Engineer: The target is UPF0435 protein BPUM_0734 from Bacillus pumilus: MSEQKAAEVNQLIEDISQKLNMLNIGVIKAEDFSPDKYEDIEFLHQMVMKKSSFSPSEMQAIASELKNLRK

The starting minibinder is: SLSLESVDFDELEANVPPMTENHEETMALFARLKRKSRKHPSDERRVDDLYWKFQLLHRRYMREKREAREARDRATGLKPAKNQ

All structures and binding effects here are computational predictions, not measurements.

In what direction, if any, would the binder mutations Glu21Lys, Asp49Ser and Leu56Ile move binding?

Analyst: Predicted binding stays about level, so the starting design remains our reference, the best so far. Ser49 trades a salt bridge with target Lys51 for a hydrogen bond to target Glu58, removing a close pairing of negative charges. Position 56 shifts its packing from target Ala61 and Ile62 to Met47 and Glu65. Position 21 makes no stable contact.

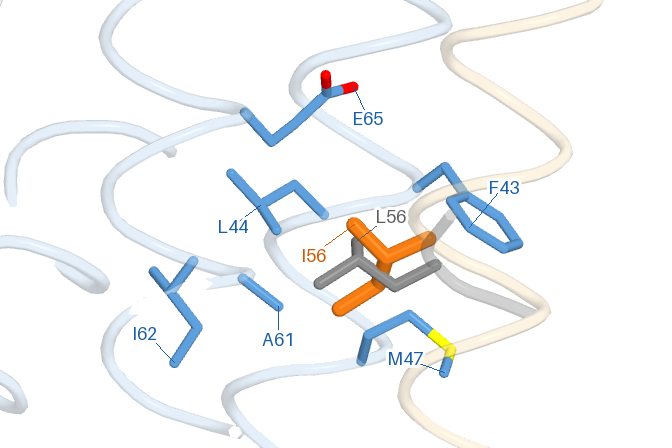
Leu56Ile, with the old side chain gray, the new one orange, and target residues including Met47, Ala61, Ile62 and Glu65 blue. Here and below, any dashes link polar atoms that lie close in one sampled model; some don't hold up in repeat predictions, and the text doesn't count them.

Engineer: Is the Asp49Lys, Arg59Tyr and Arg63Asn variant worth pursuing?

Analyst: No, it is predicted to bind far worse. In the reference, Asp49 pairs with target Lys51, and both arginines with target Asp40. Losing that charge matching plausibly hurts, but the new pose is too uncertain to interpret.

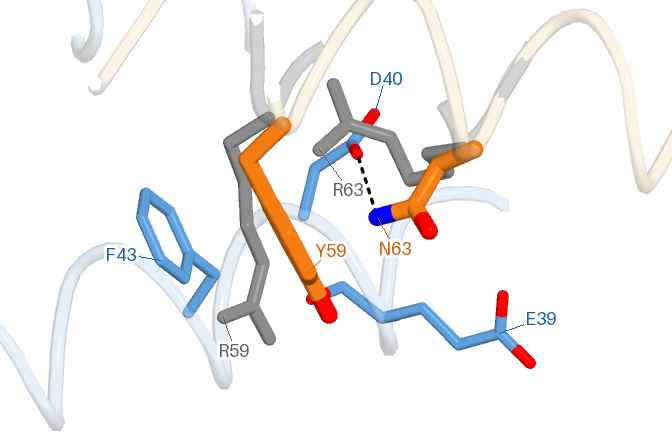
Arg63Asn and Arg59Tyr near target Glu39, Asp40 and Phe43, with the old binder overlaid on the new pose.

Engineer: Describe the expected consequence of Glu13Leu, Lys53Gln and Arg60Asn.

Analyst: Decline. Positions 13 and 53 both lose hydrogen bonds to target Ser57, with Gln53 resting against target Glu58 instead. The shorter Asn60 bonds to target Asn68 rather than Ser64, while binder Arg63 and Glu64 lose their bonds to that asparagine. The thinner network may explain the drop.

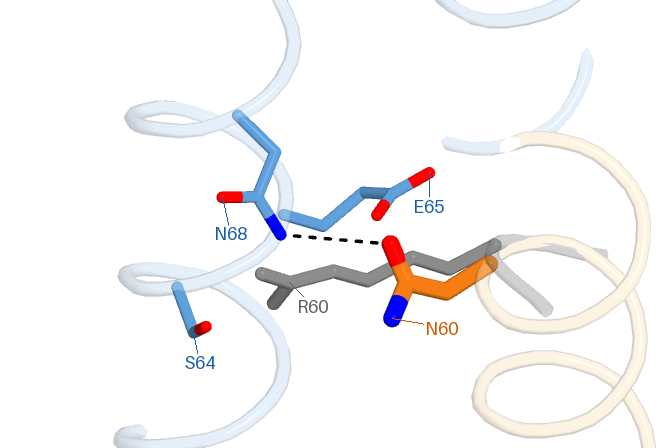
Arg60Asn beside target Ser64, Glu65 and Asn68.

Engineer: Rate Trp52Val, Gln55Ile and Arg59Val as positive, negative or null for affinity.

Analyst: Strongly negative, by prediction, with no reliable pose. Trp52 normally lies against target Met47, Lys51, Phe54, Glu58 and Ile62, a surface valine is probably too small to cover. Gln55's contact with target Met47 and Arg59's salt bridge are also at stake, so the cause isn't isolated.

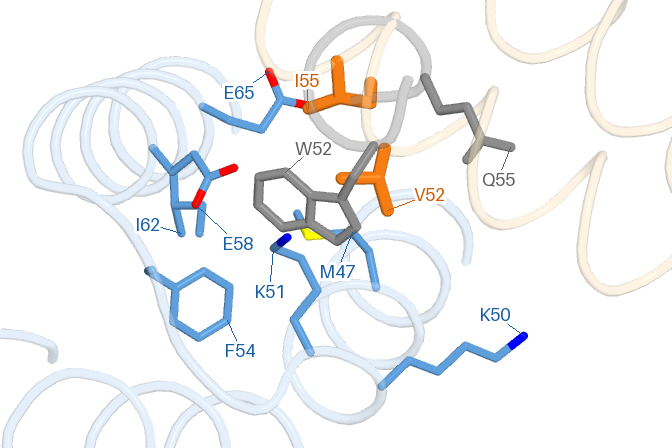
Trp52Val and Gln55Ile with target residues including Met47, Phe54 and Ile62.

Engineer: Is binding preserved with Trp52Leu, Lys53Ser and Arg63Tyr?

Analyst: No, modelled binding is greatly reduced, and the binder's placement is uncertain. Leucine lacks tryptophan's broad ring, and neutral tyrosine cannot reproduce Arg63's salt bridges to target Asp40 and Glu65. Either could matter, as could shortening Lys53, which bonds to target Ser57.

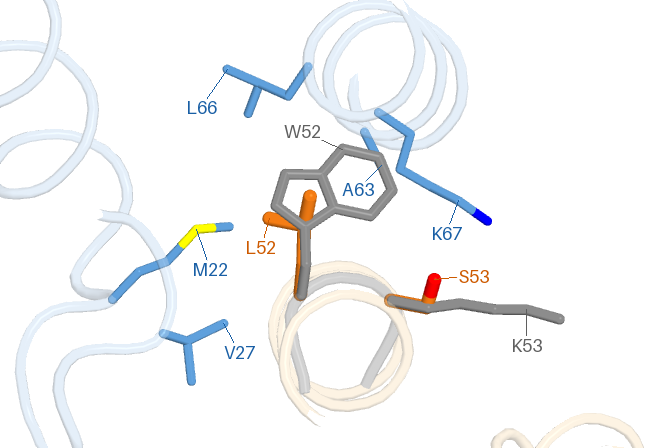
Trp52Leu and Lys53Ser with target Met22, Val27, Ala63, Leu66 and Lys67, the old binder overlaid on the new pose.

Engineer: How does the Pro17Glu, Trp52Phe and Asp73Glu variant compare with the reference?

Analyst: It matches the reference closely in predicted affinity. Phe52 loses the hydrogen bond to the backbone of target Met47 but keeps the same packing partners, suggesting that the aromatic surface matters more here. Binder Asp49 swaps its salt bridge for hydrogen bonds to target Ser55 and Ser57. Positions 17 and 73 have no lasting contacts.

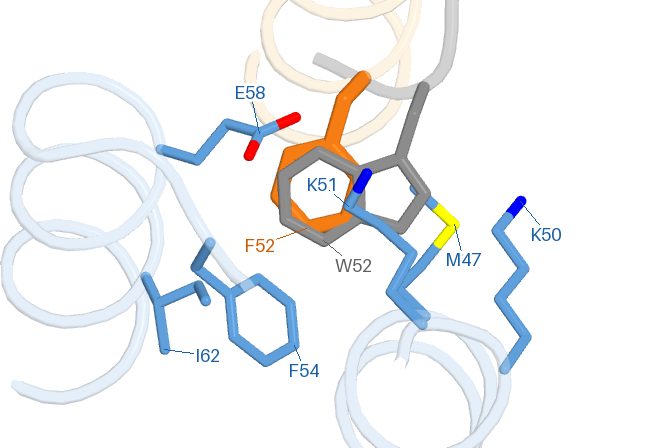
Trp52Phe among target Met47, Lys51, Phe54, Glu58 and Ile62.

Engineer: Which way would Arg59Lys, Lys79Ala and Pro80Gly move binding?

Analyst: Neither way appreciably, as computed. Lys59 keeps the salt bridge to target Asp40 and the packing against target Phe43, so arginine's bond to the backbone of target Glu39 looks dispensable. Loop positions 79 and 80 don't engage the target.

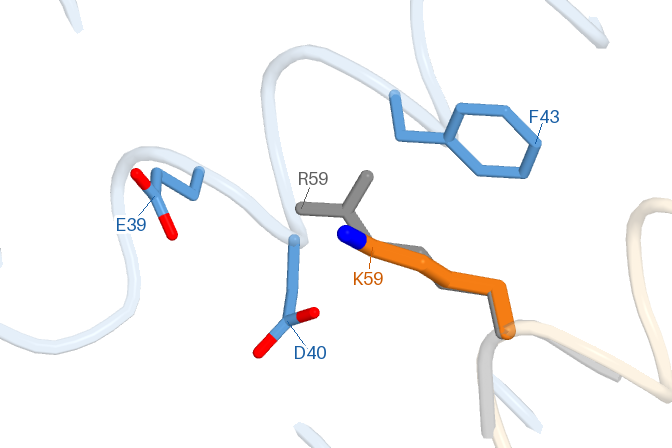
Arg59Lys beside target Glu39, Asp40 and Phe43.

Engineer: Is Trp52Phe with Arg59Asn and Arg60Asn worth pursuing?

Analyst: No, it is expected to bind worse. Phe52 retains its packing, but Asn59 touches target Phe43 without bridging to Asp40, and Asn60 bonds to target Asn68 in place of Ser64. Since Trp52Phe is tolerated in round six, the lost arginines are the likelier cause.

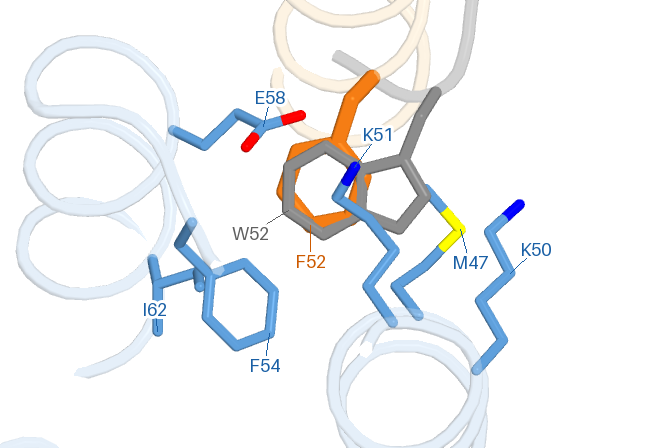
Trp52Phe against target Met47, Phe54 and Ile62.

Engineer: Give me a verdict on the predicted effect of Glu13Trp, Arg59Asn and Arg63Asn.

Analyst: Decline, and a steep one. No dependable pose emerges. As in round two, both arginines that pair with target Asp40 are gone, which suggests this acidic patch matters, although Glu13, a partner of target Ser57, is replaced too.

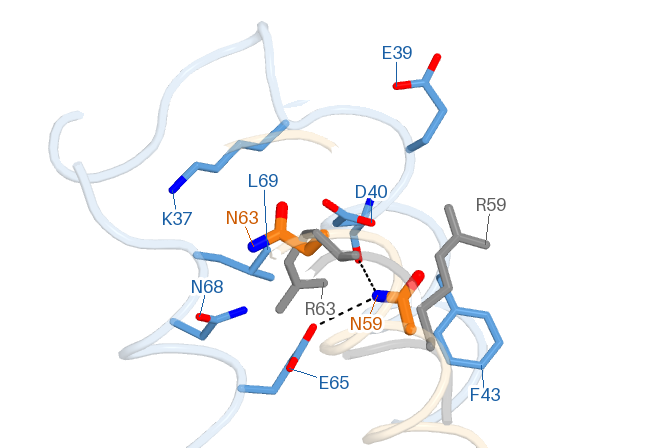
Arg63Asn and Arg59Asn with target residues including Asp40, Phe43, Glu65 and Asn68.

Engineer: Are Leu56Ile, Arg59His and Gln84Asn together positive, negative or null?

Analyst: Most likely null, the prediction says. Ile56 settles against target Met47, while His59 hydrogen-bonds to target Asp40 and lies against Phe43. Histidine's polar ring apparently stands in for arginine without a salt bridge. Position 84 has no consistent partner.

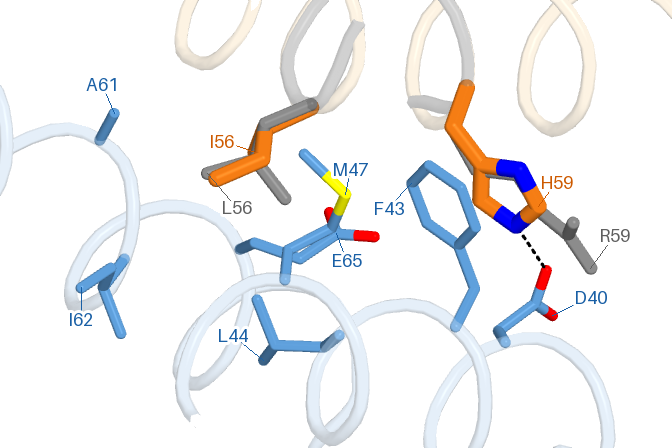
Leu56Ile and Arg59His near target Asp40, Phe43 and Met47.

Engineer: Does binding survive Arg32Glu, Phe54Tyr and Ala71Arg?

Analyst: Yes, it is essentially preserved in the model. None of these binder positions holds a target contact. Elsewhere, Glu64 loses its bond to target Asn68 and Glu67 its salt bridge to target Lys37, so those links seem secondary.

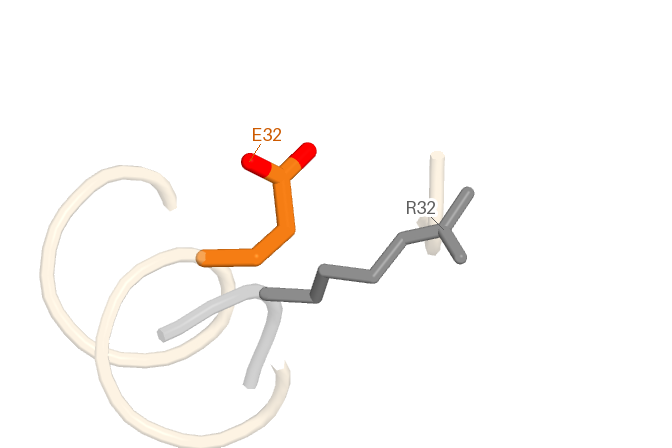
Arg32Glu, with no target residue near enough to draw.

Engineer: How do Trp52Lys, Arg63Ala and Arg66Val fare against the reference?

Analyst: They fall far short in computed affinity, with no trustworthy pose. Lysine puts a flexible, charged chain where a ring covers largely nonpolar surface, and alanine removes Arg63's salt bridges. Arg66 only grazes target Asp40, so it probably matters less.

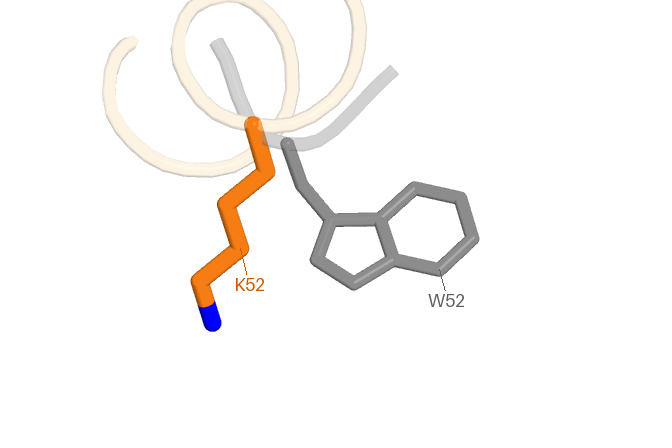
Trp52Lys, with the old binder overlaid on the new pose and no target residue within drawing range.

Engineer: In what direction would Lys53Ile, Leu56Ile and Arg59His move binding?

Analyst: Upward, by prediction, and this variant replaces the starting design as the reference. Ile53 exchanges a hydrogen bond to target Ser57 for packing against target Ser57 and Glu58. Ile56 meets target Met47 and Glu65, and His59 rests on target Asp40 and Phe43. Those two mutations are tolerated without gain in round ten, which points to Ile53, perhaps because snug packing is worth more than lysine's flexible hydrogen bond.

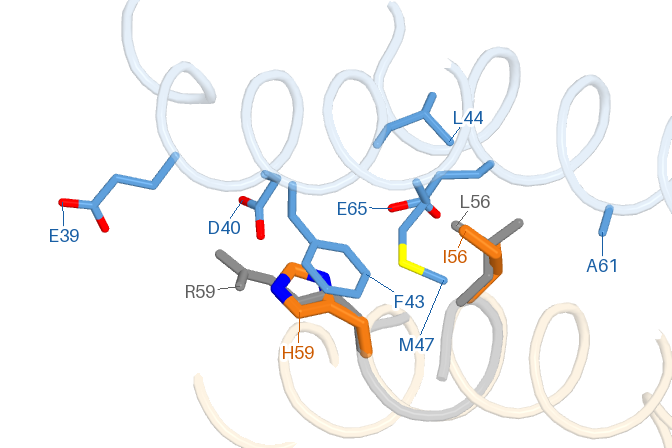
Leu56Ile and Arg59His with target residues including Asp40, Phe43, Met47 and Glu65.

Engineer: Is the Phe9Ser, Gln55Ile and His59Tyr variant worth taking further?

Analyst: No, its modelled binding is far worse. Ser9 bonds to target Ser64 but gives up phenylalanine's packing against target Ser57, Gln60 and Ala61. Ile55 and Tyr59 keep their target neighbours, yet the pose shifts and binder Asp49 loses its salt bridge. The rearrangement may be responsible, but no single mutation can be blamed.

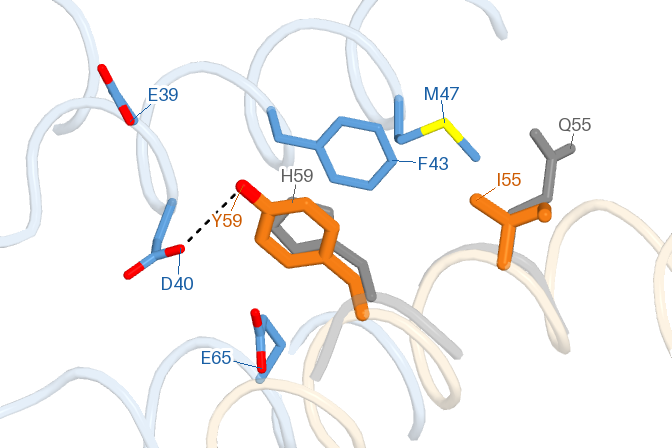
His59Tyr and Gln55Ile near target Asp40, Phe43 and Met47.

Engineer: Sum up the expected effect of Lys34Phe, Lys36Ile and Trp52Phe.

Analyst: Decline, a large one. Positions 34 and 36 make no stable contact. Phe52 keeps its packing but loses the backbone bond to target Met47. The binder's N-terminal stretch gains contacts, while Asp49 and Glu64 lose their links to target Lys51 and Asn68. Given round six, these contacts don't explain so large a drop.

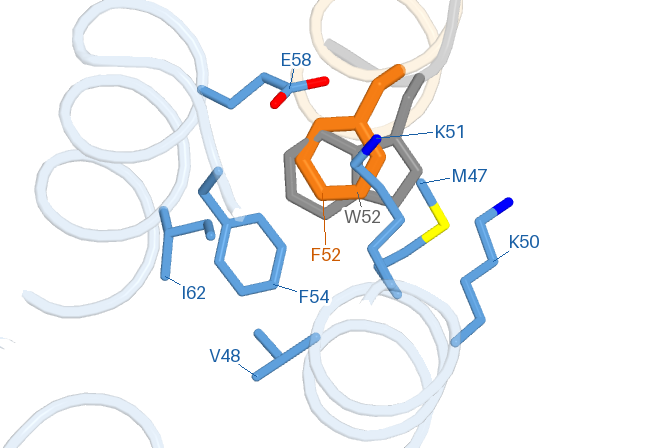
Trp52Phe among target Met47, Lys50, Lys51, Phe54 and Ile62.

Engineer: Rate Lys39Gly, Asp43Ala and Asp49Ser for affinity.

Analyst: Most likely positive, as computed, and all three join the reference. Ser49 forgoes the salt bridge to target Lys51 but replaces likely repulsion from target Glu58 with a hydrogen bond. Positions 39 and 43 don't engage the target. Still, Asp49Ser brings no net gain in round one, so the benefit may depend on context or on the accompanying mutations.

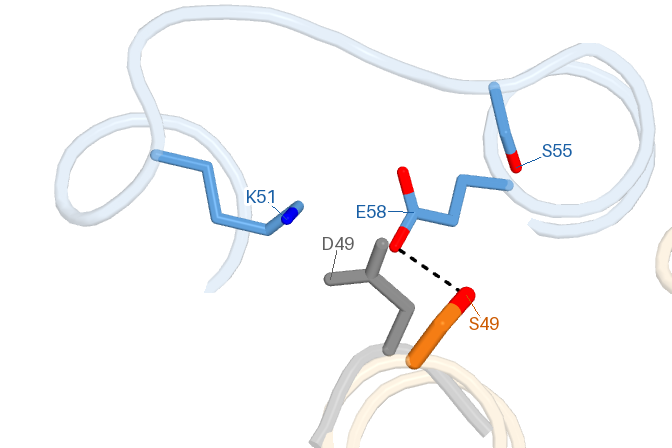
Asp49Ser beside target Lys51, Ser55 and Glu58.

Engineer: Is binding preserved with Val16Leu, Lys34Phe and Lys79Gly?

Analyst: Preserved and improved in the prediction, making this the new reference. None of the three touches the target steadily. Binder Glu13 gains a hydrogen bond to target Ser57, while Phe9 loses contact with target Gln60 and Ala61. An effect on the binder's own fold is possible, but the contacts leave the gain unexplained.

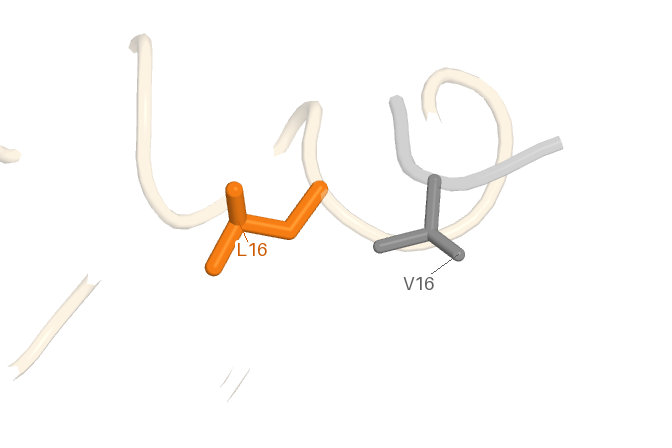
Val16Leu, with the old binder overlaid on the new pose and no target residue close enough to show.

Engineer: How does the Ser49Asp, Trp52Phe and His59Arg variant compare?

Analyst: It falls short of the reference in predicted affinity. Asp49 returns a negative charge beside target Glu58, now without a compensating salt bridge, and Phe52 cannot bond to the backbone of target Met47. Binder Ile56 also moves from target Met47 to Leu44. Together these may outweigh Arg59's restored salt bridge to target Asp40.

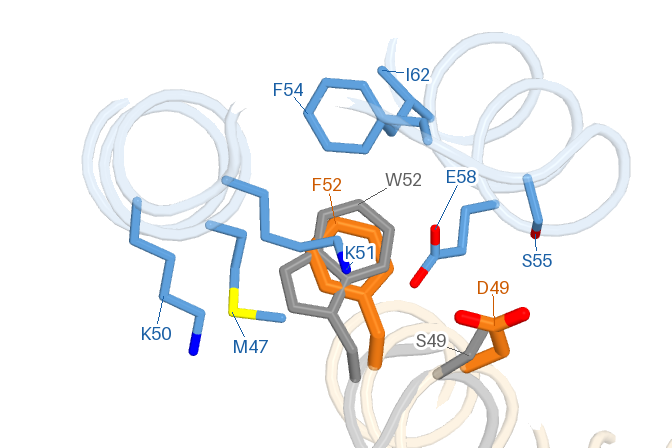
Trp52Phe and Ser49Asp near target Met47, Lys51, Phe54 and Glu58.

Engineer: Which way would Trp52Gln, Arg60Asn and Glu67Tyr move binding?

Analyst: Sharply downward, as modelled. Gln52 keeps the backbone bond to target Met47 but stops packing against target Met47 and Ile62, suggesting the bond cannot replace the ring. Asn60 loses the bond to target Ser64 and Tyr67 the salt bridge to target Lys37, leaving both with only glancing contacts, so the cost may be shared.

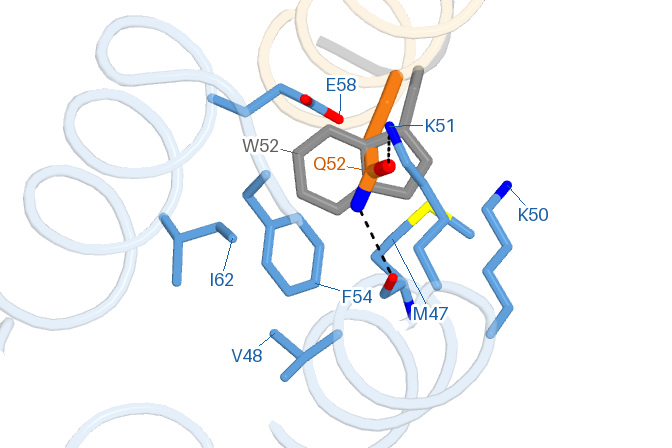
Trp52Gln among target Met47, Lys51, Phe54, Glu58 and Ile62.

Engineer: Which design ranks highest overall?

Analyst: The reference from round seventeen, predicted to bind far better than the start. It carries Val16Leu, Lys34Phe, Lys39Gly, Asp43Ala, Asp49Ser, Lys53Ile, Leu56Ile, Arg59His and Lys79Gly, and its interface is modelled with confidence.

Its sequence is: SLSLESVDFDELEANLPPMTENHEETMALFARLFRKSRGHPSAERRVDSLYWIFQILHHRYMREKREAREARDRATGLGPAKNQ

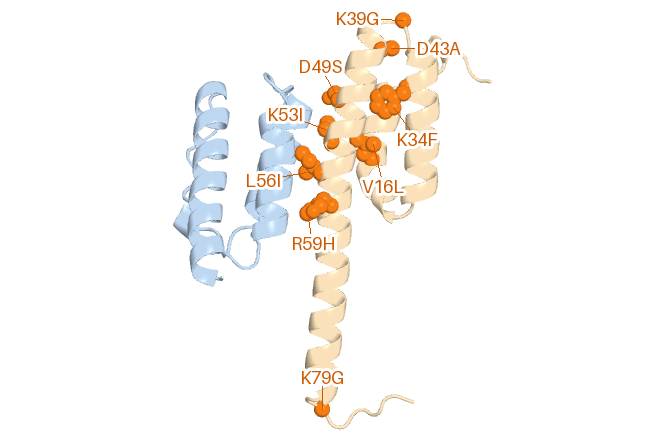
The final complex, with the target pale blue, the binder pale orange, and side chains that differ from the start as orange spheres.

Engineer: What does this target want from a binder?

Analyst: The predictions favor an interface carried by the binder's third helix. At position 52 they favor tryptophan, which covers the patch around target Met47, Phe54 and Ile62 and donates a hydrogen bond to the target's backbone. Phenylalanine is tolerated in only one combination. Nearby, they favor isoleucine at 53, leucine or isoleucine at 56 and, tentatively, a small neutral serine at 49 facing target Glu58.

Further along, they favor Arg63 between target Asp40 and Glu65, and Arg60 reaching target Ser64 and Asn68. Position 59 accepts histidine, arginine or lysine, each engaging both target Asp40 and Phe43.

They disfavor nonaromatic residues at 52, asparagine at 60 and replacing Arg63. Every variant with such a change has weaker predicted binding, though always alongside other mutations.